The target was the VRR-NUC domain-containing protein from Pedobacter.

Target sequence: MPLEQPLTFTSEAAMQAAVFQYFWNNHPVTRRRIFHVPNGGSRNKIEAVQLRAQGVVKGITDLICLGDKGFFAIELKVNGGVVSTEQKEIHSLWRSLGHKVYVCWSYEETVEVINKEFNLC

Starting minibinder sequence: SLEEKELRDSQEIIAVSNWFLDNDPNADFQYIRWTIADLRELIKDYTSPLARRVRRQLDALERRVQ

Backbone model:
Amino acid sequence: MPLEQPLTFTSEAAMQAAVFQYFWNNHPVTRRRIFHVPNGGSRNKIEAVQLRAQGVVKGITDLICLGDKGFFAIELKVNGGVVSTEQKEIHSLWRSLGHKVYVCWSYEETVEVINKEFNLC
Amino acid sequence: SLEEKELRDSQEIIAVSNWFLDNDPNADFQYIRWTIADLRELIKDYTSPLARRVRRQLDALERRVQ
Repeated sequence: MPLEQPLTFTSEAAMQAAVFQYFWNNHPVTRRRIFHVPNGGSRNKIEAVQLRAQGVVKGITDLICLGDKGFFAIELKVNGGVVSTEQKEIHSLWRSLGHKVYVCWSYEETVEVINKEFNLC
Repeated sequence: SLEEKELRDSQEIIAVSNWFLDNDPNADFQYIRWTIADLRELIKDYTSPLARRVRRQLDALERRVQ
């Protein structure tokens, strides 16, 4: 078991940070192989336009993971979250190309998926 | 507002960092120092009471990873 006390989060950002920090701390082999790709969200409208022009795509999964046997993707959701239309379209496309896409609804579920895909304990 | 959202998100990230310091024997102090630096830069121009509270929370976290 990775930690003794449960983490609880009200936001995807906090859950994502916790997942990222857990693997950084406890499985250094995963460093640079698990990362976040910005998928929208900006401090202002001008920055948002610039980021889209530079290749930021709305609906990209929260985490991109490079396992030993290939790419897999993870969308994170907290209680009450919804997989958006844009997210569903991207998940369907990637799955049709043969890639694994996971939707994870808790910190613990996300850690379990990553552990499995990296063959970690 | 954007400022309030960023400050509240920062508080959650600080709480995550504190939780790992409390519960993960492998907590990487350097990673948390990078987090602190990034959050200070994010909020550097904010002057609200909430911003001052977040800075105090960052100061306290920083003392734990000196």

All structures were computed, and every outcome is a prediction from a modelled interface rather than a measurement.

## Mutant 1

The binder substitution Leu2→Gln, in helix 1, underperformed the starting design in silico. Leucine had rested against target Arg43, whereas the mutant could not be placed reliably on the target. Its contacts were therefore unknown, and the starting design remained the baseline.

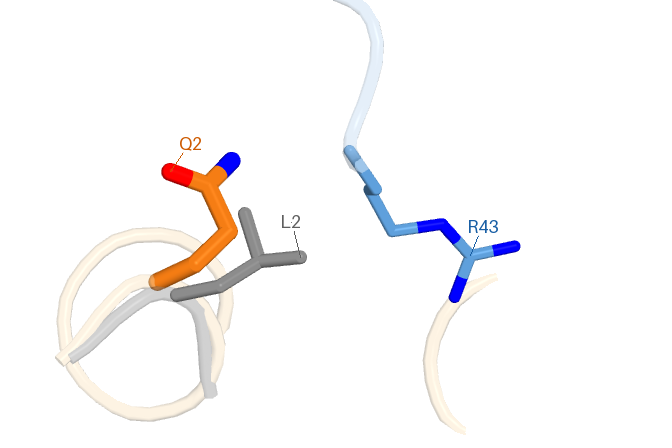
Binder Leu2→Gln beside target Arg43, with the old side chain in gray, the new one in orange and target residues in blue. Here and below, any dashes link polar atoms that lie close in one sampled model; the discussion ignores those that don't recur across predictions.

## Mutant 2

With Glu6→Arg, also in helix 1, predicted affinity increased greatly, and this mutant became the baseline. A salt bridge to target Arg43 gave way to a glancing contact with target Ser42, while binder Trp19 shifted from target Gln5 to Glu4 and Pro6. Losing a salt bridge would ordinarily be a cost, so the local contacts did not explain the gain.

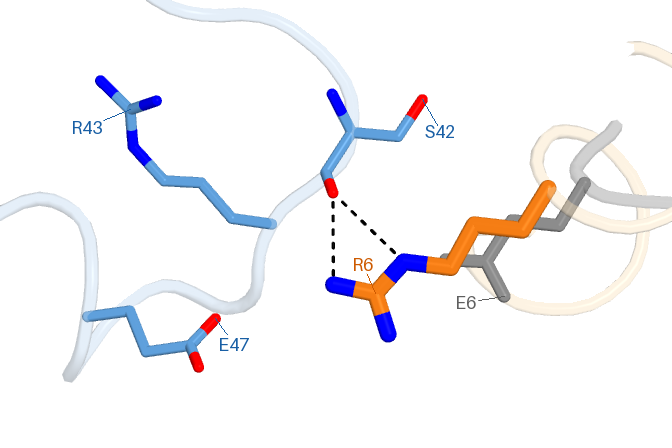
Binder Glu6→Arg near target Ser42, Arg43 and Glu47.

## Mutant 3

Ser17→Asn + Ile32→Val left predicted affinity essentially unchanged and was not retained. In helix 1, Asn17 turned a marginal contact with target Gln21 into a hydrogen bond; in helix 2, valine grazed that glutamine as isoleucine had. The new bond may only have repaid the cost of displacing water.

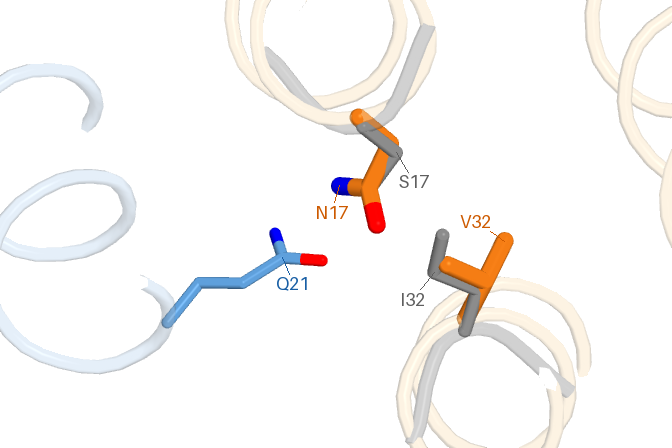
Binder Ser17→Asn + Ile32→Val around target Gln21.

## Mutant 4

Glu12→Trp was predicted to destabilize the complex severely. From helix 1, the glutamate had hydrogen-bonded to target Thr10 and Ser11 and lain against Ala14; with tryptophan, no dependable binding geometry emerged. A carboxylate can accept bonds from both hydroxyl-bearing loop residues, a role the bulky indole probably could not fill.

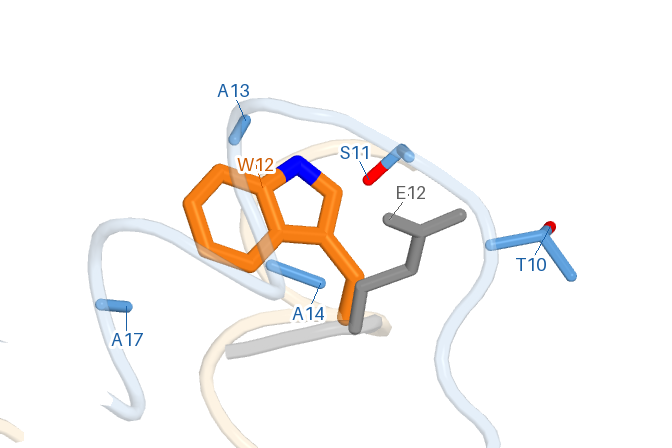
Binder Glu12→Trp with target Thr10, Ser11 and Ala14.

## Mutant 5

Phe20→Tyr + Tyr31→Glu underperformed the baseline by a wide margin in silico. Binder Phe20, in helix 1, had nestled among target Leu3, Ala18, Gln21 and Tyr22, while binder Tyr31, in helix 2, had covered target Gln21 and Trp24. The mutant's placement was uncertain. Burying a hydroxyl at the first site or exchanging a ring for a charge at the second could each have been responsible.

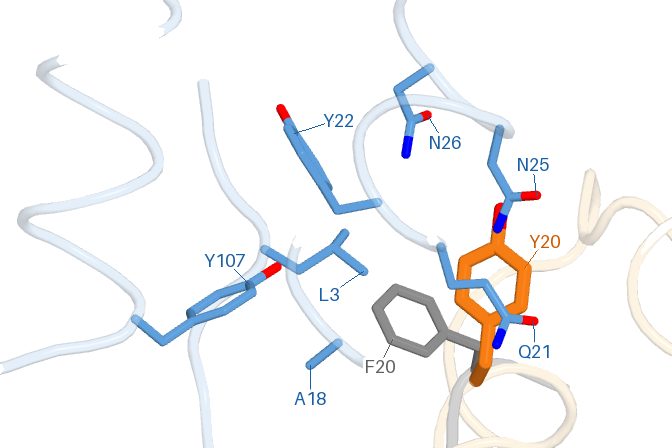
Binder Phe20→Tyr, overlaid on the baseline pose, among target Leu3, Ala18, Gln21 and Tyr22.

## Mutant 6

Predicted affinity decreased sharply with Asp24→Lys, in the loop following helix 1. Aspartate had touched target Leu3 and hydrogen-bonded to target Asn25 and Asn26, and the mutant yielded no trustworthy complex. Lysine is longer, oppositely charged and unable to accept hydrogen bonds with its side chain, so it presumably could not engage the two amides in the same way.

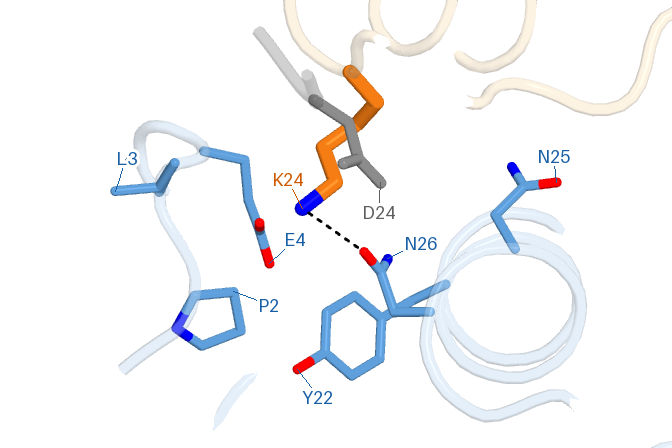
Binder Asp24→Lys near target Leu3, Asn25 and Asn26.

## Mutant 7

Trp19→Val + Trp34→Asp was predicted to destabilize the complex greatly. Trp19 of helix 1 had spread across target Leu3, Glu4, Pro6 and Leu7, and Trp34 of helix 2 had leaned on target Trp24. Without them the binder found no well-defined position, plausibly because so much nonpolar surface was lost, although the two effects could not be separated.

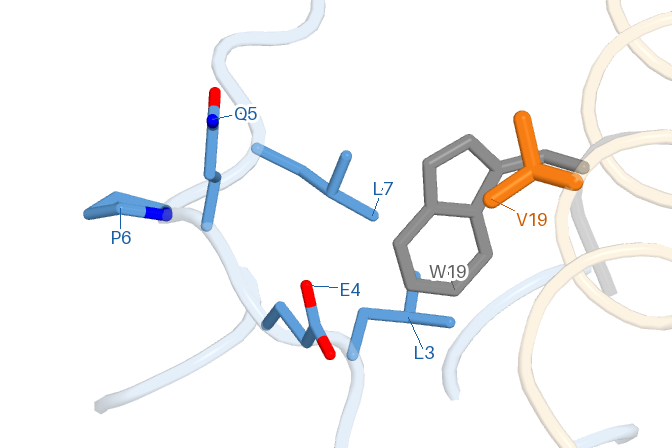
Binder Trp19→Val against the target segment from Leu3 to Leu7.

## Mutant 8

In silico, Ala27→Phe + Tyr31→Arg strongly underperformed the baseline. The loop alanine had only brushed target Asn25, whereas the tyrosine had lain against target Gln21 and Trp24. The mutant could not be modelled convincingly in the complex; crowding in the loop and loss of the aromatic contact were both possible causes.

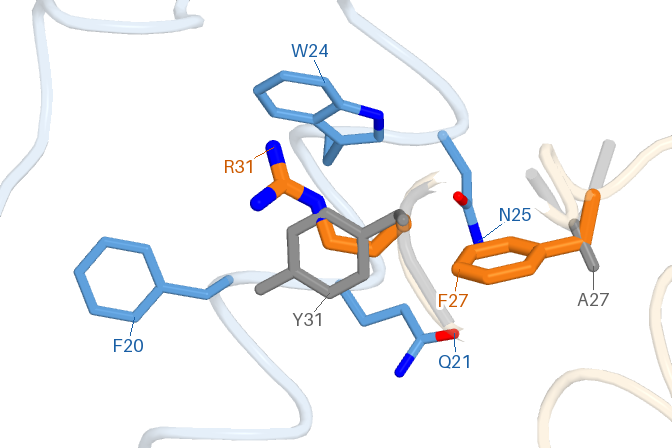
Binder Ala27→Phe + Tyr31→Arg, overlaid on the baseline pose, with target Phe20, Gln21, Trp24 and Asn25.

## Mutant 9

Ile13→Met + Phe20→Tyr, both in helix 1, brought a large decrease in predicted affinity. Isoleucine had made only slight contact with target Ala17, and the mutant's binding geometry was unresolved. Having also appeared in mutant 5, tyrosine seemed the likelier cause, perhaps because its hydroxyl fitted poorly near target Leu3, Ala18 and Tyr22, but neither mutant isolated it.

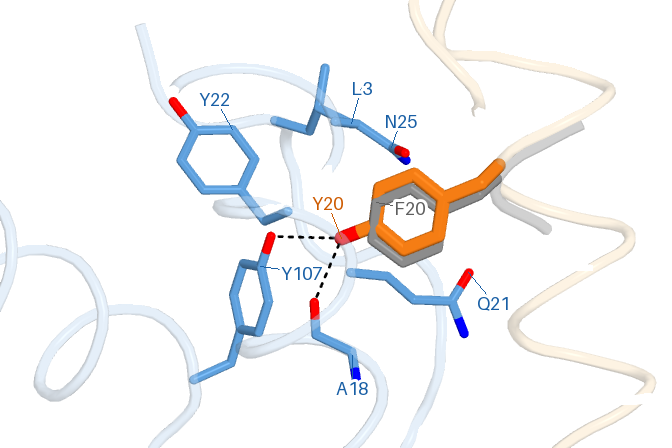
Binder Phe20→Tyr among target Leu3, Ala18, Gln21 and Tyr22.

## Mutant 10

Leu2→Phe + Asn26→Pro was predicted to destabilize the complex substantially. Binder Leu2 had contacted target Ser42 and Arg43, while the binder's loop residue Asn26 had rested on target Asn25 and hydrogen-bonded to target Asn26. No reliable arrangement replaced these contacts. Proline removes the side-chain amide and restricts the backbone, which may have disturbed the loop, though phenylalanine could also have contributed.

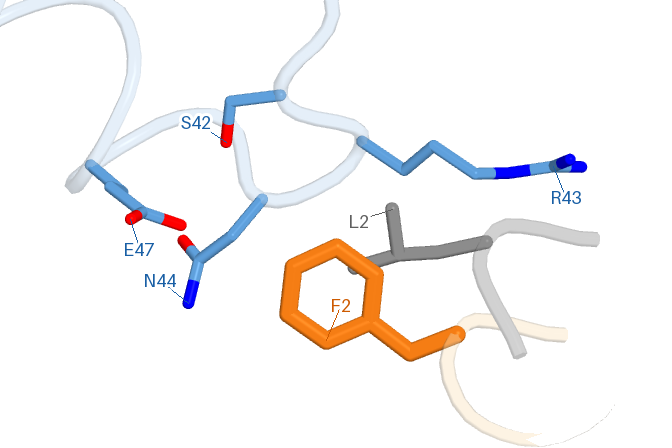
Binder Leu2→Phe near target Ser42, Arg43, Asn44 and Glu47.

## Mutant 11

Trp19→Tyr + Ala27→Val outperformed the baseline in silico, and both substitutions were carried forward alongside Arg6. Tyrosine kept the contacts with target Leu3 and Leu7, exchanged those with Glu4 and Pro6 for Gln5, and hydrogen-bonded to the Gln5 backbone. Valine only skimmed target Gln21 and Asn25. A ring combining packing with a backbone bond offered a plausible explanation, although a contribution from valine was not excluded.

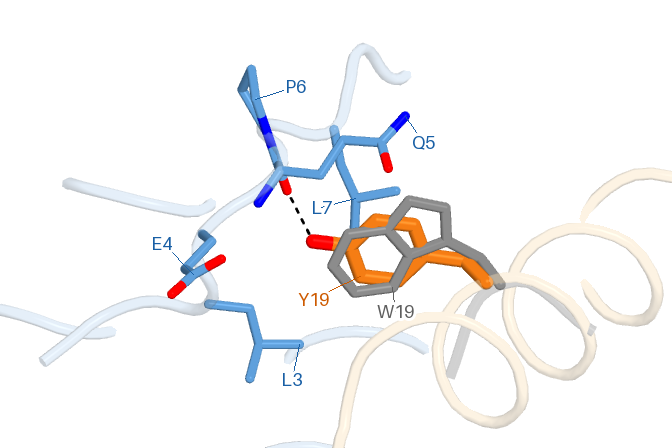
Binder Trp19→Tyr alongside target Leu3, Gln5 and Leu7.

## Mutant 12

Leu2→His performed about as well as the new baseline in silico and was not adopted. Histidine preserved leucine's contact with target Ser42 and added a hydrogen bond to it. As in mutant 3, an extra polar contact brought no evident advantage, perhaps because water could serve equally well as a partner.

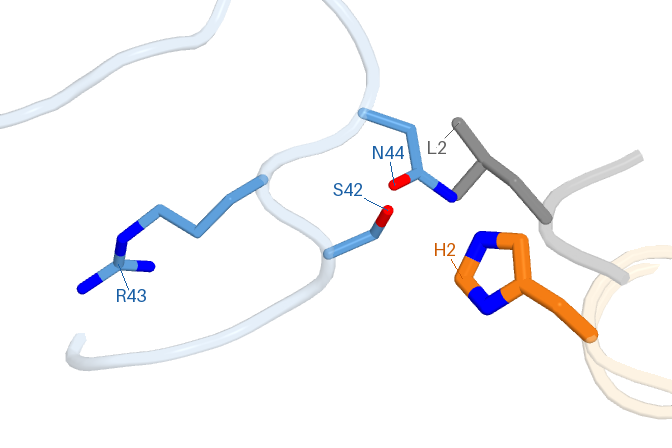
Binder Leu2→His beside target Ser42, Arg43 and Asn44.

## Mutant 13

On its own, Phe20→Ile decreased predicted affinity steeply. The ring had contacted target Leu3, Ala18, Gln21 and Tyr22, and without it the binder had no credible placement. Hydrophobicity alone was apparently insufficient: the shorter, branched side chain probably could not span the site as a flat phenyl ring did.

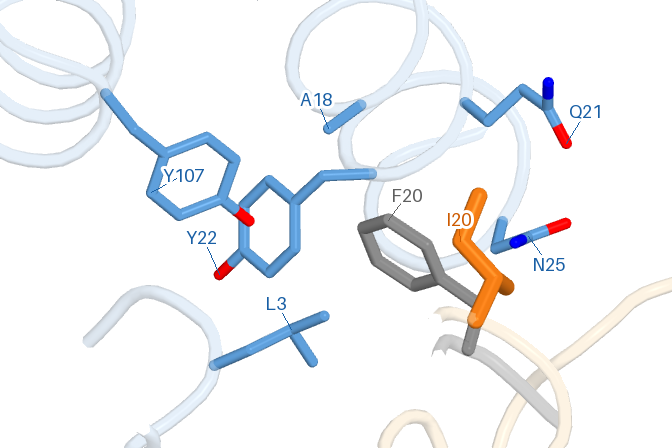
Binder Phe20→Ile with target Leu3, Ala18, Gln21 and Tyr22.

## Mutant 14

Tyr19→Ile was predicted to destabilize the complex strongly. Isoleucine still reached target Leu7 but lost Leu3, Gln5 and the backbone hydrogen bond. This single substitution suggested that the target's N-terminal loop called for the reach and breadth of an aromatic side chain, which both tyrosine and tryptophan had supplied.

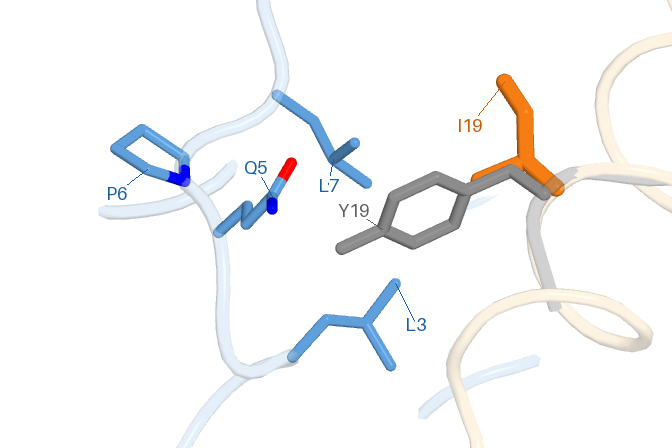
Binder Tyr19→Ile beside target Leu3, Gln5, Pro6 and Leu7.

## Mutant 15

Ser17→Gln + Tyr19→Leu underperformed heavily in silico. Leucine retained target Leu3 and Leu7 but lost both the packing and the backbone bond at Gln5. Binder Gln17 gained a hydrogen bond to target Gln21, binder Tyr31 reached target Phe20, and binder Leu2 moved from target Ser42 to Arg43. Read with mutant 14, the result pointed to the loss of tyrosine as the probable cost.

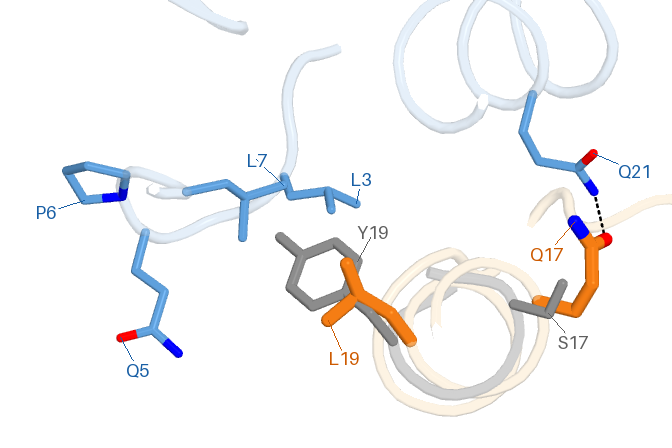
Binder Ser17→Gln + Tyr19→Leu with target Leu3, Gln5, Leu7 and Gln21.

## Mutant 16

A large decrease in predicted affinity followed the loop substitutions Asp24→Tyr + Val27→Gln. Aspartate had bonded to target Asn25 and Asn26, whereas valine had scarcely met the target; the mutant's own contacts could not be assigned. The result agreed with mutant 6 in suggesting a need for a compact acceptor at position 24, though glutamine's effect was unknown.

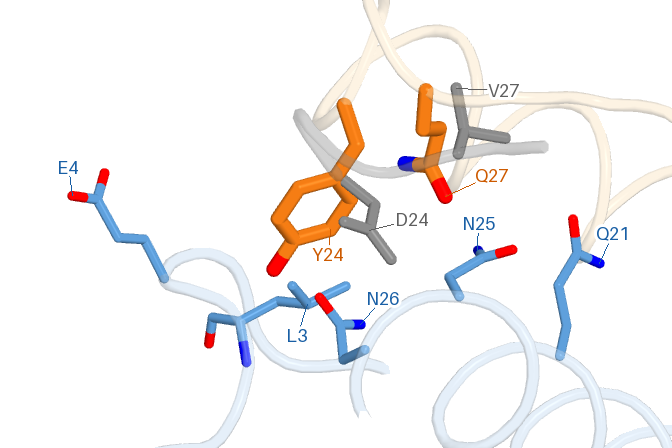
Binder Asp24→Tyr + Val27→Gln, overlaid on the baseline pose, near target Leu3, Gln21, Asn25 and Asn26.

## Mutant 17

Arg6→Leu + Leu42→Gln was predicted to stabilize the complex, and both substitutions were kept. Arginine had grazed target Ser42 and Glu47, whereas Leu6 made no persistent contact. In helix 2, Gln42 lightly touched target Arg43, where leucine had lacked a steady partner. Elsewhere, binder Glu12 gained packing against target Thr10 and bonds to the backbones of Thr10 and Ser11, while binder Leu2 and Val16 lost contact with target Ser42 and Ala17, respectively. The benefit may thus have come from a small repositioning of the binder, attributable to neither substitution alone.

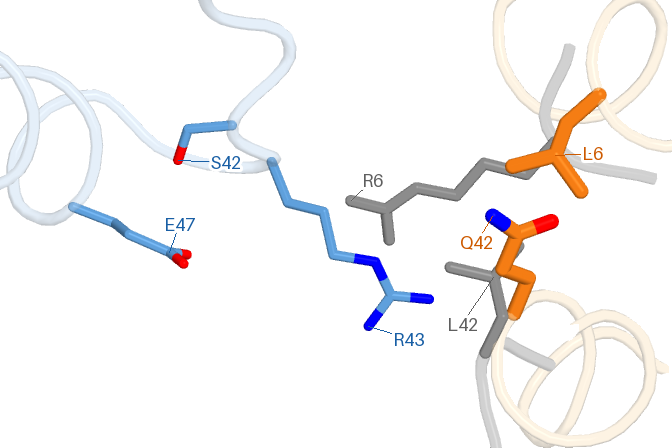
Binder Arg6→Leu + Leu42→Gln with target Ser42, Arg43 and Glu47.

## The resulting design

Mutant 17 was the best design overall and far outperformed the starting design in silico, differing from it by Glu6→Leu + Trp19→Tyr + Ala27→Val + Leu42→Gln.

Final sequence: SLEEKLLRDSQEIIAVSNYFLDNDPNVDFQYIRWTIADLREQIKDYTSPLARRVRRQLDALERRVQ

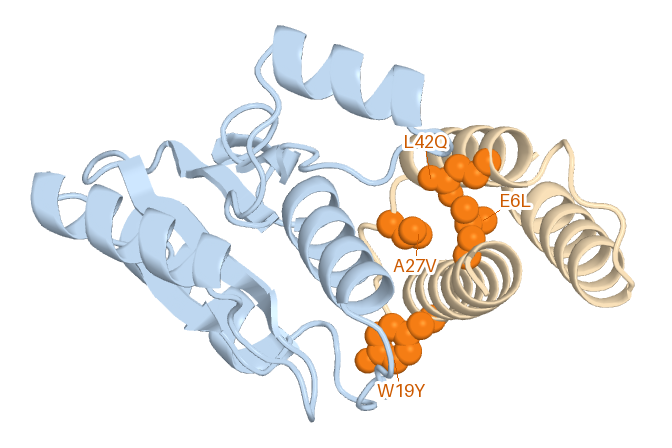
The final complex, with the target in pale blue, the binder in pale orange and side chains that differ from the start as orange spheres.

In helix 1, the predictions favored a carboxylate at binder position 12 for target Thr10 and Ser11, a tyrosine at 19 for target Leu3, Gln5 and Leu7, and a phenylalanine at 20 for target Leu3, Ala18, Gln21 and Tyr22. In the loop, they favored short polar side chains, aspartate at 24 and, less certainly, asparagine at 26, facing target Asn25 and Asn26. Aromatic residues at binder positions 31 and 34 appeared to suit target Trp24, although they were replaced only in double mutants.

The predictions argued against glutamate at binder position 6, glutamine at 2, bulky replacements at 12 or 24, aliphatic residues at 19 or 20, and probably tyrosine at 20. Extra hydrogen bonds from positions 2 and 17 offered no evident gain. The favored binder kept aromatic rings on the target's nonpolar patches and acidic side chains on its hydroxyl and amide groups.